# Mutations in a nanobody directed at a RelE/ParE family toxin

The target is a bacterial RelE/ParE family toxin from a type II toxin-antitoxin system. The site centers on a helix where glycine and alanine lie among polar and acidic residues. A binder must fit closely against this low relief while replacing the hydrogen bonds that polar groups lose when water is excluded. All structures and binding effects here are computational predictions, with no experimental measurement behind them.

Target sequence: MEWKSSAIRELKSLPKEVVPKITQIVGDLSANPYPHGVKKLSGSEHTFRIREGSYRVVYRITKSSSLIEITRIGHRKDVYVR

Starting nanobody: QVQLVESGGGLVQAGGSLRLSCAASGFTISSYAVAWYRQAPGKEREWVAAINRSGDATRYADSVKGRFTISRDNAKNTVYLQMNSLKPEDTAVYYCNVLGGIYGDDLPGYWGQGTQVTVSA

Predicted complex (target, then binder):
Amino acid sequence: MEWKSSAIRELKSLPKEVVPKITQIVGDLSANPYPHGVKKLSGSEHTFRIREGSYRVVYRITKSSSLIEITRIGHRKDVYVR
Amino acid sequence: QVQLVESGGGLVQAGGSLRLSCAASGFTISSYAVAWYRQAPGKEREWVAAINRSGDATRYADSVKGRFTISRDNAKNTVYLQMNSLKPEDTAVYYCNVLGGIYGDDLPGYWGQGTQVTVSA
Repeated sequence: MEWKSSAIRELKSLPKEVVPKITQIVGDLSANPYPHGVKKLSGSEHTFRIREGSYRVVYRITKSSSLIEITRIGHRKDVYVR
Repeated sequence: QVQLVESGGGLVQAGGSLRLSCAASGFTISSYAVAWYRQAPGKEREWVAAINRSGDATRYADSVKGRFTISRDNAKNTVYLQMNSLKPEDTAVYYCNVLGGIYGDDLPGYWGQGTQVTVSA
């Protein structure tokens, strides 16, 4: 599993009580990349979004290597830039 | 202090077996999914296997499927990698890690010293 530098900064900016919840659900992607409730994002066959409360995690799966890359993390209001 | 300590590496002939351990201290490993990685000299660190928090989902790199088994014993605060049918290509330093570190301060990963696995032809 890899992280974009921007996704790491986004995670570190979240409230302290949220960070463990997000890291736990992201960690489970390493064992199961398609958990219940996952949504594939339009415009890419390989980009997915999972939810934890009001927060969203966006990740990409490389088709040939099973590599998971965390690309965005944030509150739904921040992830859907207005 | 918070630590992940890898052990169980060694020298083994091709076709042999080793069991690696990832022991957590200072925190409860059952709260985290765990992955094993390896790094051969002159190569990038590569993902090997992962297990979710409950232990009911596992995933493996194609190069190790059918030969390696990840497991966890949350009562012992430990995760294991059983390596069977070892090949010279498995020679590397093996690391375990939790995703995101403990409370996010150790991103993108907390790396220990690892444990050396050497497989002779």

Numbering is sequential along each chain rather than by an antibody convention. Each candidate is compared with the parent, the best design up to that point.

## A50->E, I51->L, R53->H and L99->T

For binding to the target, these four mutations are predicted to be very harmful, and the starting design remains the parent. In its CDR2, A50 rests against target S30 and A31, and I51 grazes A31. R53 hydrogen-bonds to target Q24 and holds D28 through a salt bridge and a backbone hydrogen bond. In CDR3, L99 covers target G27.

The candidate has no reliable pose, so its contacts cannot be read. Crowding by glutamate and loss of the salt bridge are both plausible, but neither is tested alone.

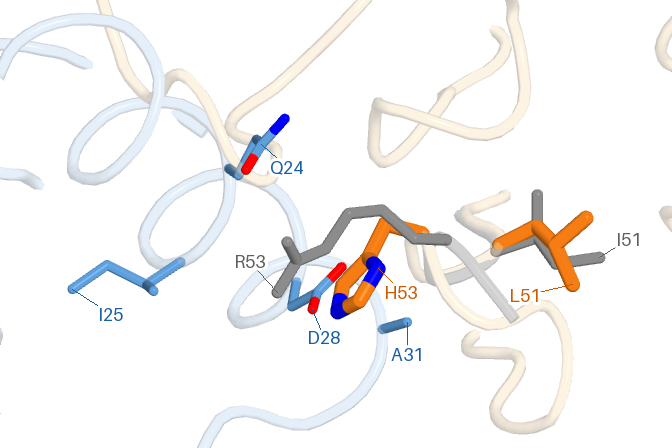
R53->H and I51->L are overlaid on the parent's pose near target Q24, I25, D28 and A31, with old side chains gray, new ones orange and target residues blue. Here and below, any dashes link polar atoms that lie close in one sampled model; the discussion ignores those that don't recur across predictions.

## R53->K, G100->R and P108->L

This variant is dropped, as it is expected to bind far worse. In the parent's CDR3, G100 only brushes target T23, and P108 has no lasting contact. Lysine keeps the charge of R53 but lacks its flat guanidinium group, while the other mutations alter residues that often shape loops. No dependable pose emerges to separate these effects.

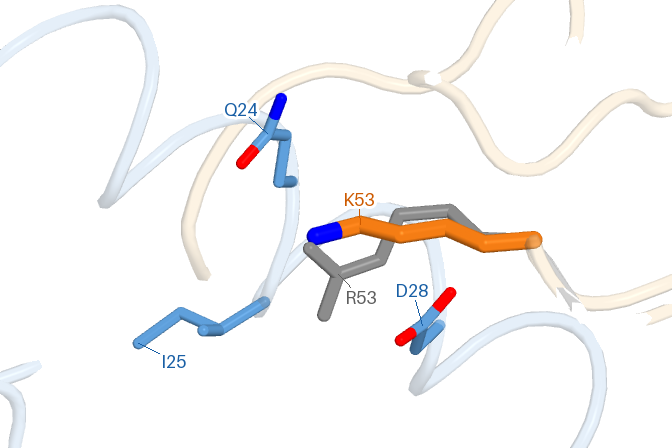
R53->K is superimposed on the parent's pose beside target Q24, I25 and D28.

## N52->F

Relative to the parent, N52->F sharply reduces predicted binding and is discarded. Binder N52 lies against target D28, whereas the phenylalanine variant cannot be placed with confidence. A large nonpolar ring probably finds too little room beside the helix and offers the carboxylate no hydrogen bond.

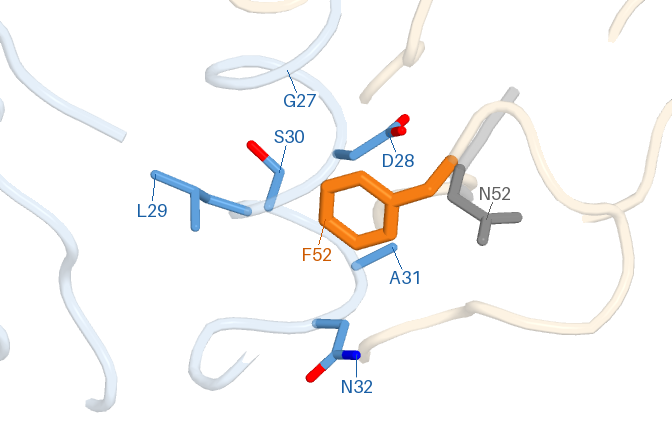
N52->F is overlaid on the parent's pose next to the target stretch from G27 to N32.

## R59->M

Variant R59->M is modelled as strongly affinity-lowering and is set aside. R59, at the end of CDR2, lies across target A31 and P33 and hydrogen-bonds to the S30 backbone. Methionine retains a long flexible chain but cannot donate that bond. The lack of a reliable pose suggests that nonpolar contact alone is insufficient here.

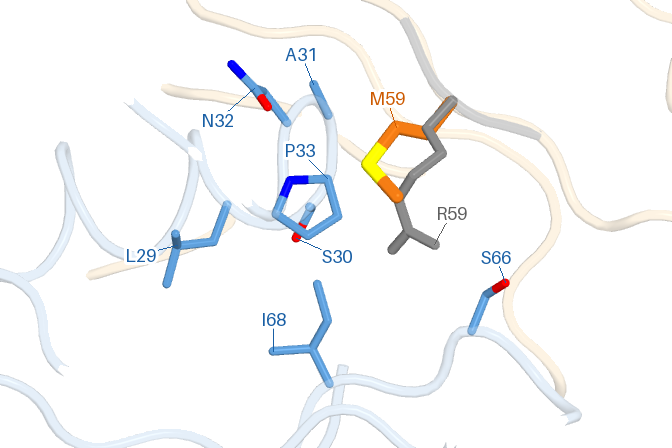
R59->M is superimposed on the parent's pose near target S30, A31, P33 and I68.

## A33->N, R53->H and T58->D

The computed effect of this set is highly unfavorable, so the parent stands. Binder A33, in CDR1, sits against target G27, and T58 skims A31. The mutations enlarge the former, make the latter acidic and again remove the arginine paired with target D28. The binding mode becomes uncertain, and no one mutation can be blamed.

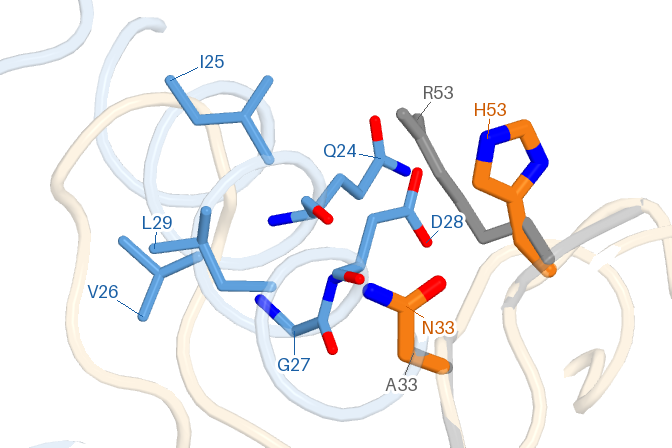
R53->H and A33->N are overlaid on the parent's pose along target Q24 to L29.

## N52->S

N52->S is predicted to stabilize the complex, and this candidate becomes the parent. Where asparagine presses against target D28, serine makes only light contact with D28 and A31. Less contact thus accompanies a better result. Taken with the phenylalanine outcome, this suggests a tight space in which a small side chain lets neighboring residues settle.

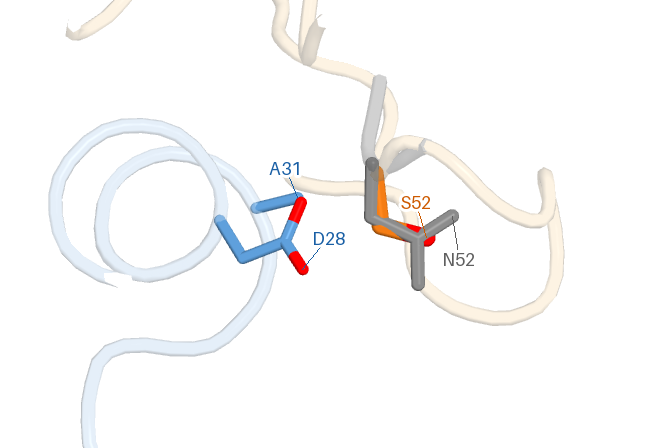
N52->S is shown with target D28 and A31.

## A57->S, T58->A, G101->A and I102->L

For predicted binding, these mutations are essentially inconsequential, and none is kept. Binder S57 meets target A31 as alanine did, and position 58 still grazes it. In CDR3, position 101 loses a faint contact with target T23, while position 102 trades one with W3 for one with T23. Such marginal contacts appear to matter little.

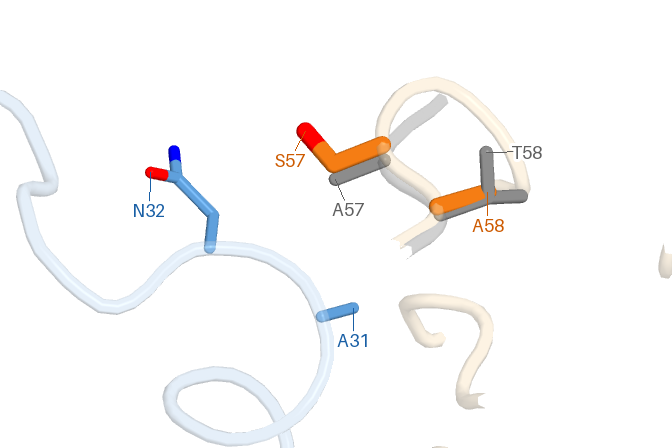
A57->S and T58->A are shown beside target A31 and N32.

## R59->T

The R59->T variant is rejected, with far weaker binding expected. In this parent, R59 hydrogen-bonds to the backbones of target S30 and S65 while covering A31 and P33. Threonine can donate a hydrogen bond but is probably too short to reach, and no trustworthy pose results. Together with methionine, it implies a need for both length and a donor at the tip.

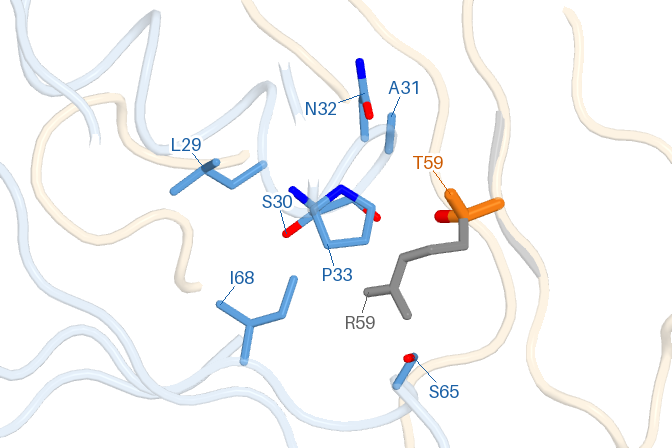
R59->T is overlaid on the parent's pose near target S30, A31, P33 and S65.

## R53->A

What R53->A does to modelled binding is reduce it greatly, and the parent is retained. Alanine can supply neither the salt bridge to target D28 nor the side-chain hydrogen bond to Q24, and the complex is no longer well defined. This single mutation isolates the importance of R53, whose loss could also account for the earlier histidine and lysine results.

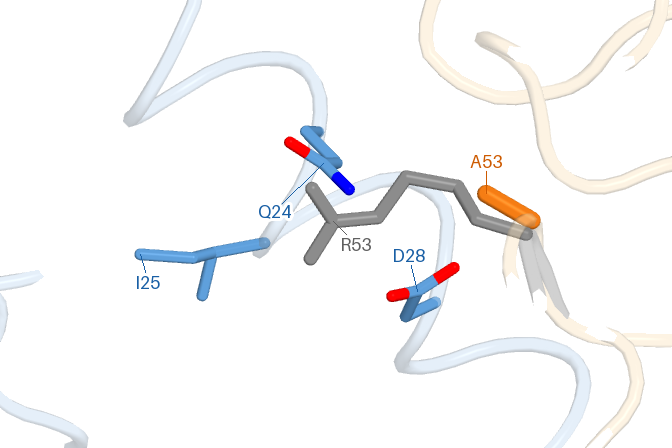
R53->A is shown with target Q24, I25 and D28.

## S54->R, A57->S, T58->A and L99->E

This variant is predicted to be strongly affinity-lowering and is not carried forward. In the parent, binder S54 has no persistent contact, A57 and T58 meet target A31, and L99 lies over G27 and S30. The candidate lacks a credible pose. Because the mutations at 57 and 58 were tolerated earlier, suspicion falls on the two new charges, separately or in combination with the rest.

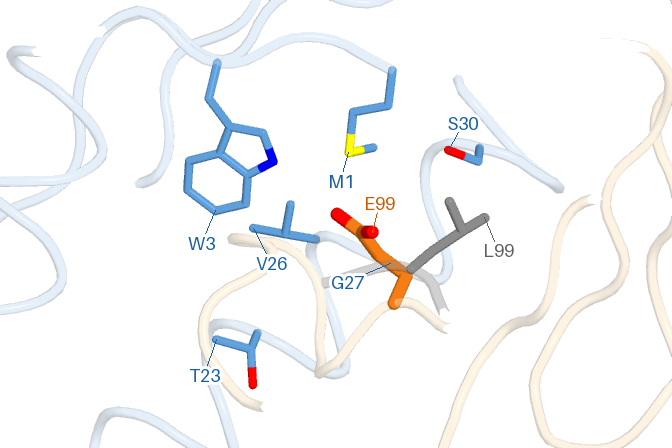
L99->E is superimposed on the parent's pose near target M1, W3, G27 and S30.

## A33->S, L99->E and Y103->F

The computed effect of these mutations is highly favorable, making this candidate the parent. Binder S33 keeps alanine's contact with target G27 and adds hydrogen bonds to the G27 and D28 backbones and the D28 side chain. E99 still covers G27 and S30, and now hydrogen-bonds to S30 and the backbone of target M1. In CDR3, F103 loses the tyrosine's contact with target K12.

The gain plausibly comes from adding polar bonds without giving up close fit, although no mutation is isolated. L99->E also occurs in the preceding candidate, so its value cannot be judged apart from its companions.

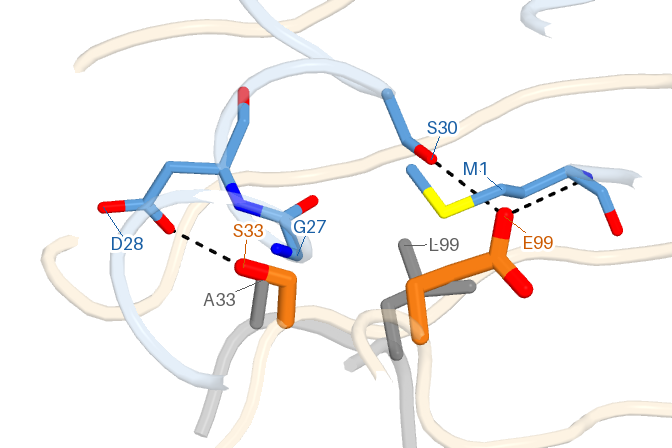
L99->E and A33->S are shown with target M1, G27, D28 and S30.

## R59->S, E99->D, I102->M and F103->W

These mutations are predicted to destabilize the complex severely and are discarded. Binder R59 had bonded to the backbones of target S30 and S66, and E99 to M1 and S30. I102 had only glancing contacts, and F103 none that lasted. No reliable pose remains. Losing R59 could suffice, so the shorter acid at 99 is not shown to be harmful itself.

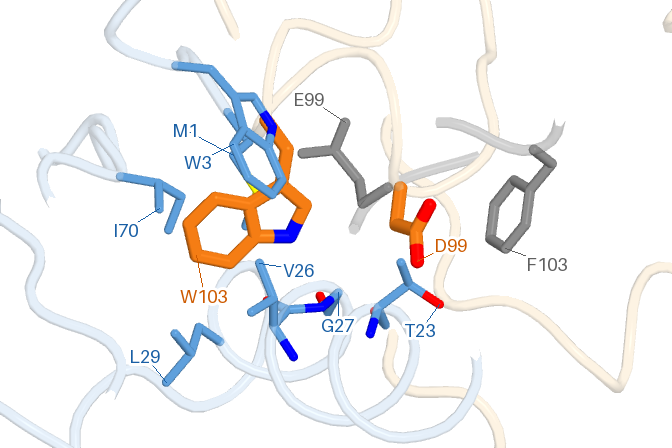
F103->W and E99->D are overlaid on the parent's pose near target M1, W3, T23 and G27.

## A57->L, E99->M and F103->E

For binding, this combination is computed to be very harmful, and the parent is unchanged. Methionine cannot reproduce the hydrogen bonds of binder E99, and leucine adds bulk where A57 meets target A31. Glutamate puts a charge at 103, which had no stable contact. Without a dependable pose, these remain competing explanations.

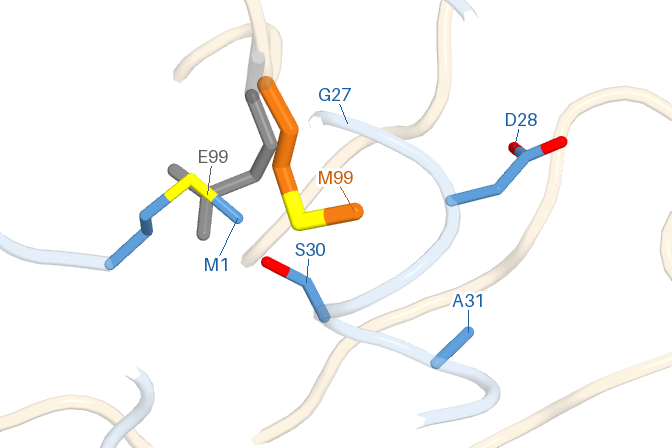
E99->M is superimposed on the parent's pose near target M1, G27, D28 and S30.

## A57->S, G101->F, F103->Y and D106->S

This variant is expected to bind better and is kept as the parent. Binder S57 preserves the contact with target A31. F101 loses glycine's faint contacts with target W3, L11 and T23, Y103 has no steady partner, and S106 brushes K12. Elsewhere, binder Y32 gains contact with target Q24, while E99 loses its bond to M1. These contacts do not clearly explain the gain, which may reflect a change in CDR3 shape.

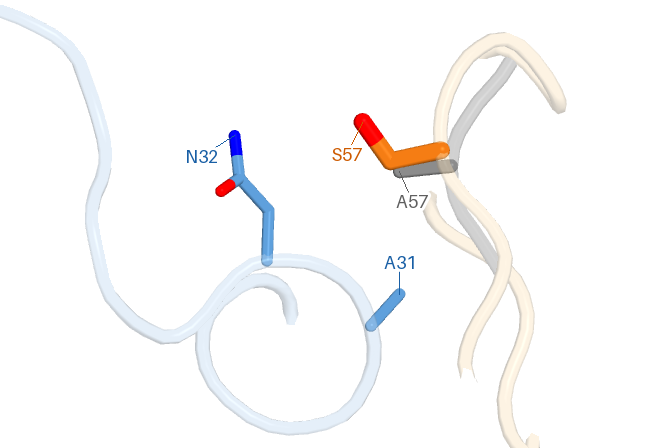
A57->S is shown beside target A31 and N32.

## D105->Y

Relative to the parent, D105->Y does essentially nothing to predicted binding and is not adopted. Binder D105, in CDR3, makes a backbone hydrogen bond to target K12, whereas tyrosine rests against L11. Contacts of binder Y32 with target Q24 and binder P108 with target I8 also disappear. The new nonpolar contact seems merely to offset these losses.

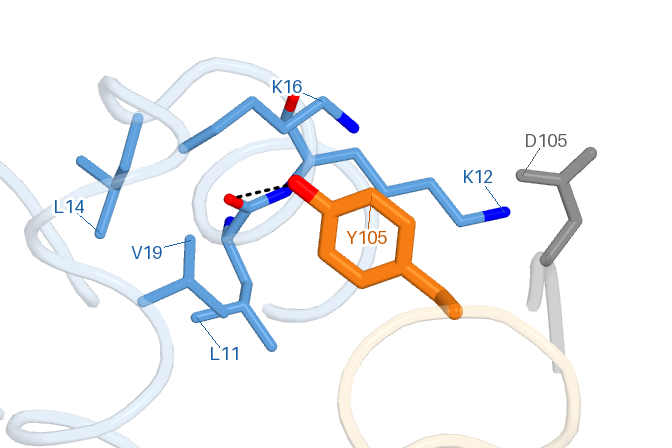
D105->Y is shown with target L11, K12, L14, K16 and V19.

## S33->Y, S52->D, S106->A and P108->Y

This variant is modelled as strongly affinity-lowering and is rejected. In the parent, S33 hydrogen-bonds to target G27 and D28, S52 lies near D28, S106 grazes K12, and P108 rests on W3 and I8. The candidate cannot be confidently placed. Crowding by either tyrosine and repulsion between binder D52 and target D28 are all possible causes.

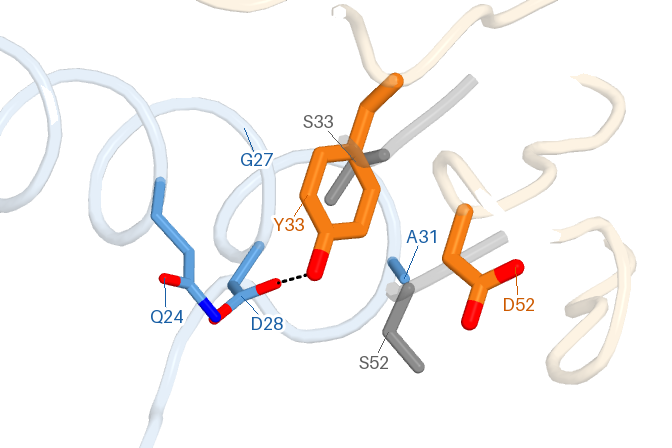
S33->Y and S52->D are overlaid on the parent's pose near target Q24, G27, D28 and A31.

## What the target asks of a binder

The best design carries A33->S, N52->S, A57->S, L99->E, G101->F and D106->S. It is predicted to bind far better than the starting nanobody, with a confidently modelled interface.

Final sequence: QVQLVESGGGLVQAGGSLRLSCAASGFTISSYSVAWYRQAPGKEREWVAAISRSGDSTRYADSVKGRFTISRDNAKNTVYLQMNSLKPEDTAVYYCNVEGFIYGDSLPGYWGQGTQVTVSA

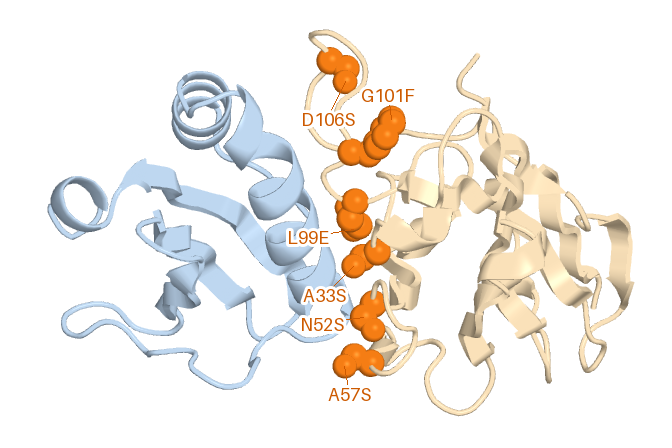
The final complex is shown with the target pale blue, the binder pale orange and side chains that differ from the start as orange spheres.

The predictions favor two binder arginines as anchors: R53 paired with target D28, and R59 reaching the backbones of S30 and S66. Along the helix they favor small residues, with serine at 33 bonding to target G27 and D28, serine at 52, and alanine or serine at 57. A50, changed only within a group, also fits closely against S30 and A31. Glutamate at 99, bonded to target S30, is favored in the company of S33.

At the margins, binder Y32 meets target Q24, framework Y37 and W47 reach M1 and S66, and L107 and P108 cover I8. Positions 101, 102 and 105 tolerate some variation. The predictions argue most directly against replacing either arginine or putting a bulky ring at 52. Larger residues at 33, 50 and 57, or an acid beside target D28, are also suspect, but only on evidence from combined mutations.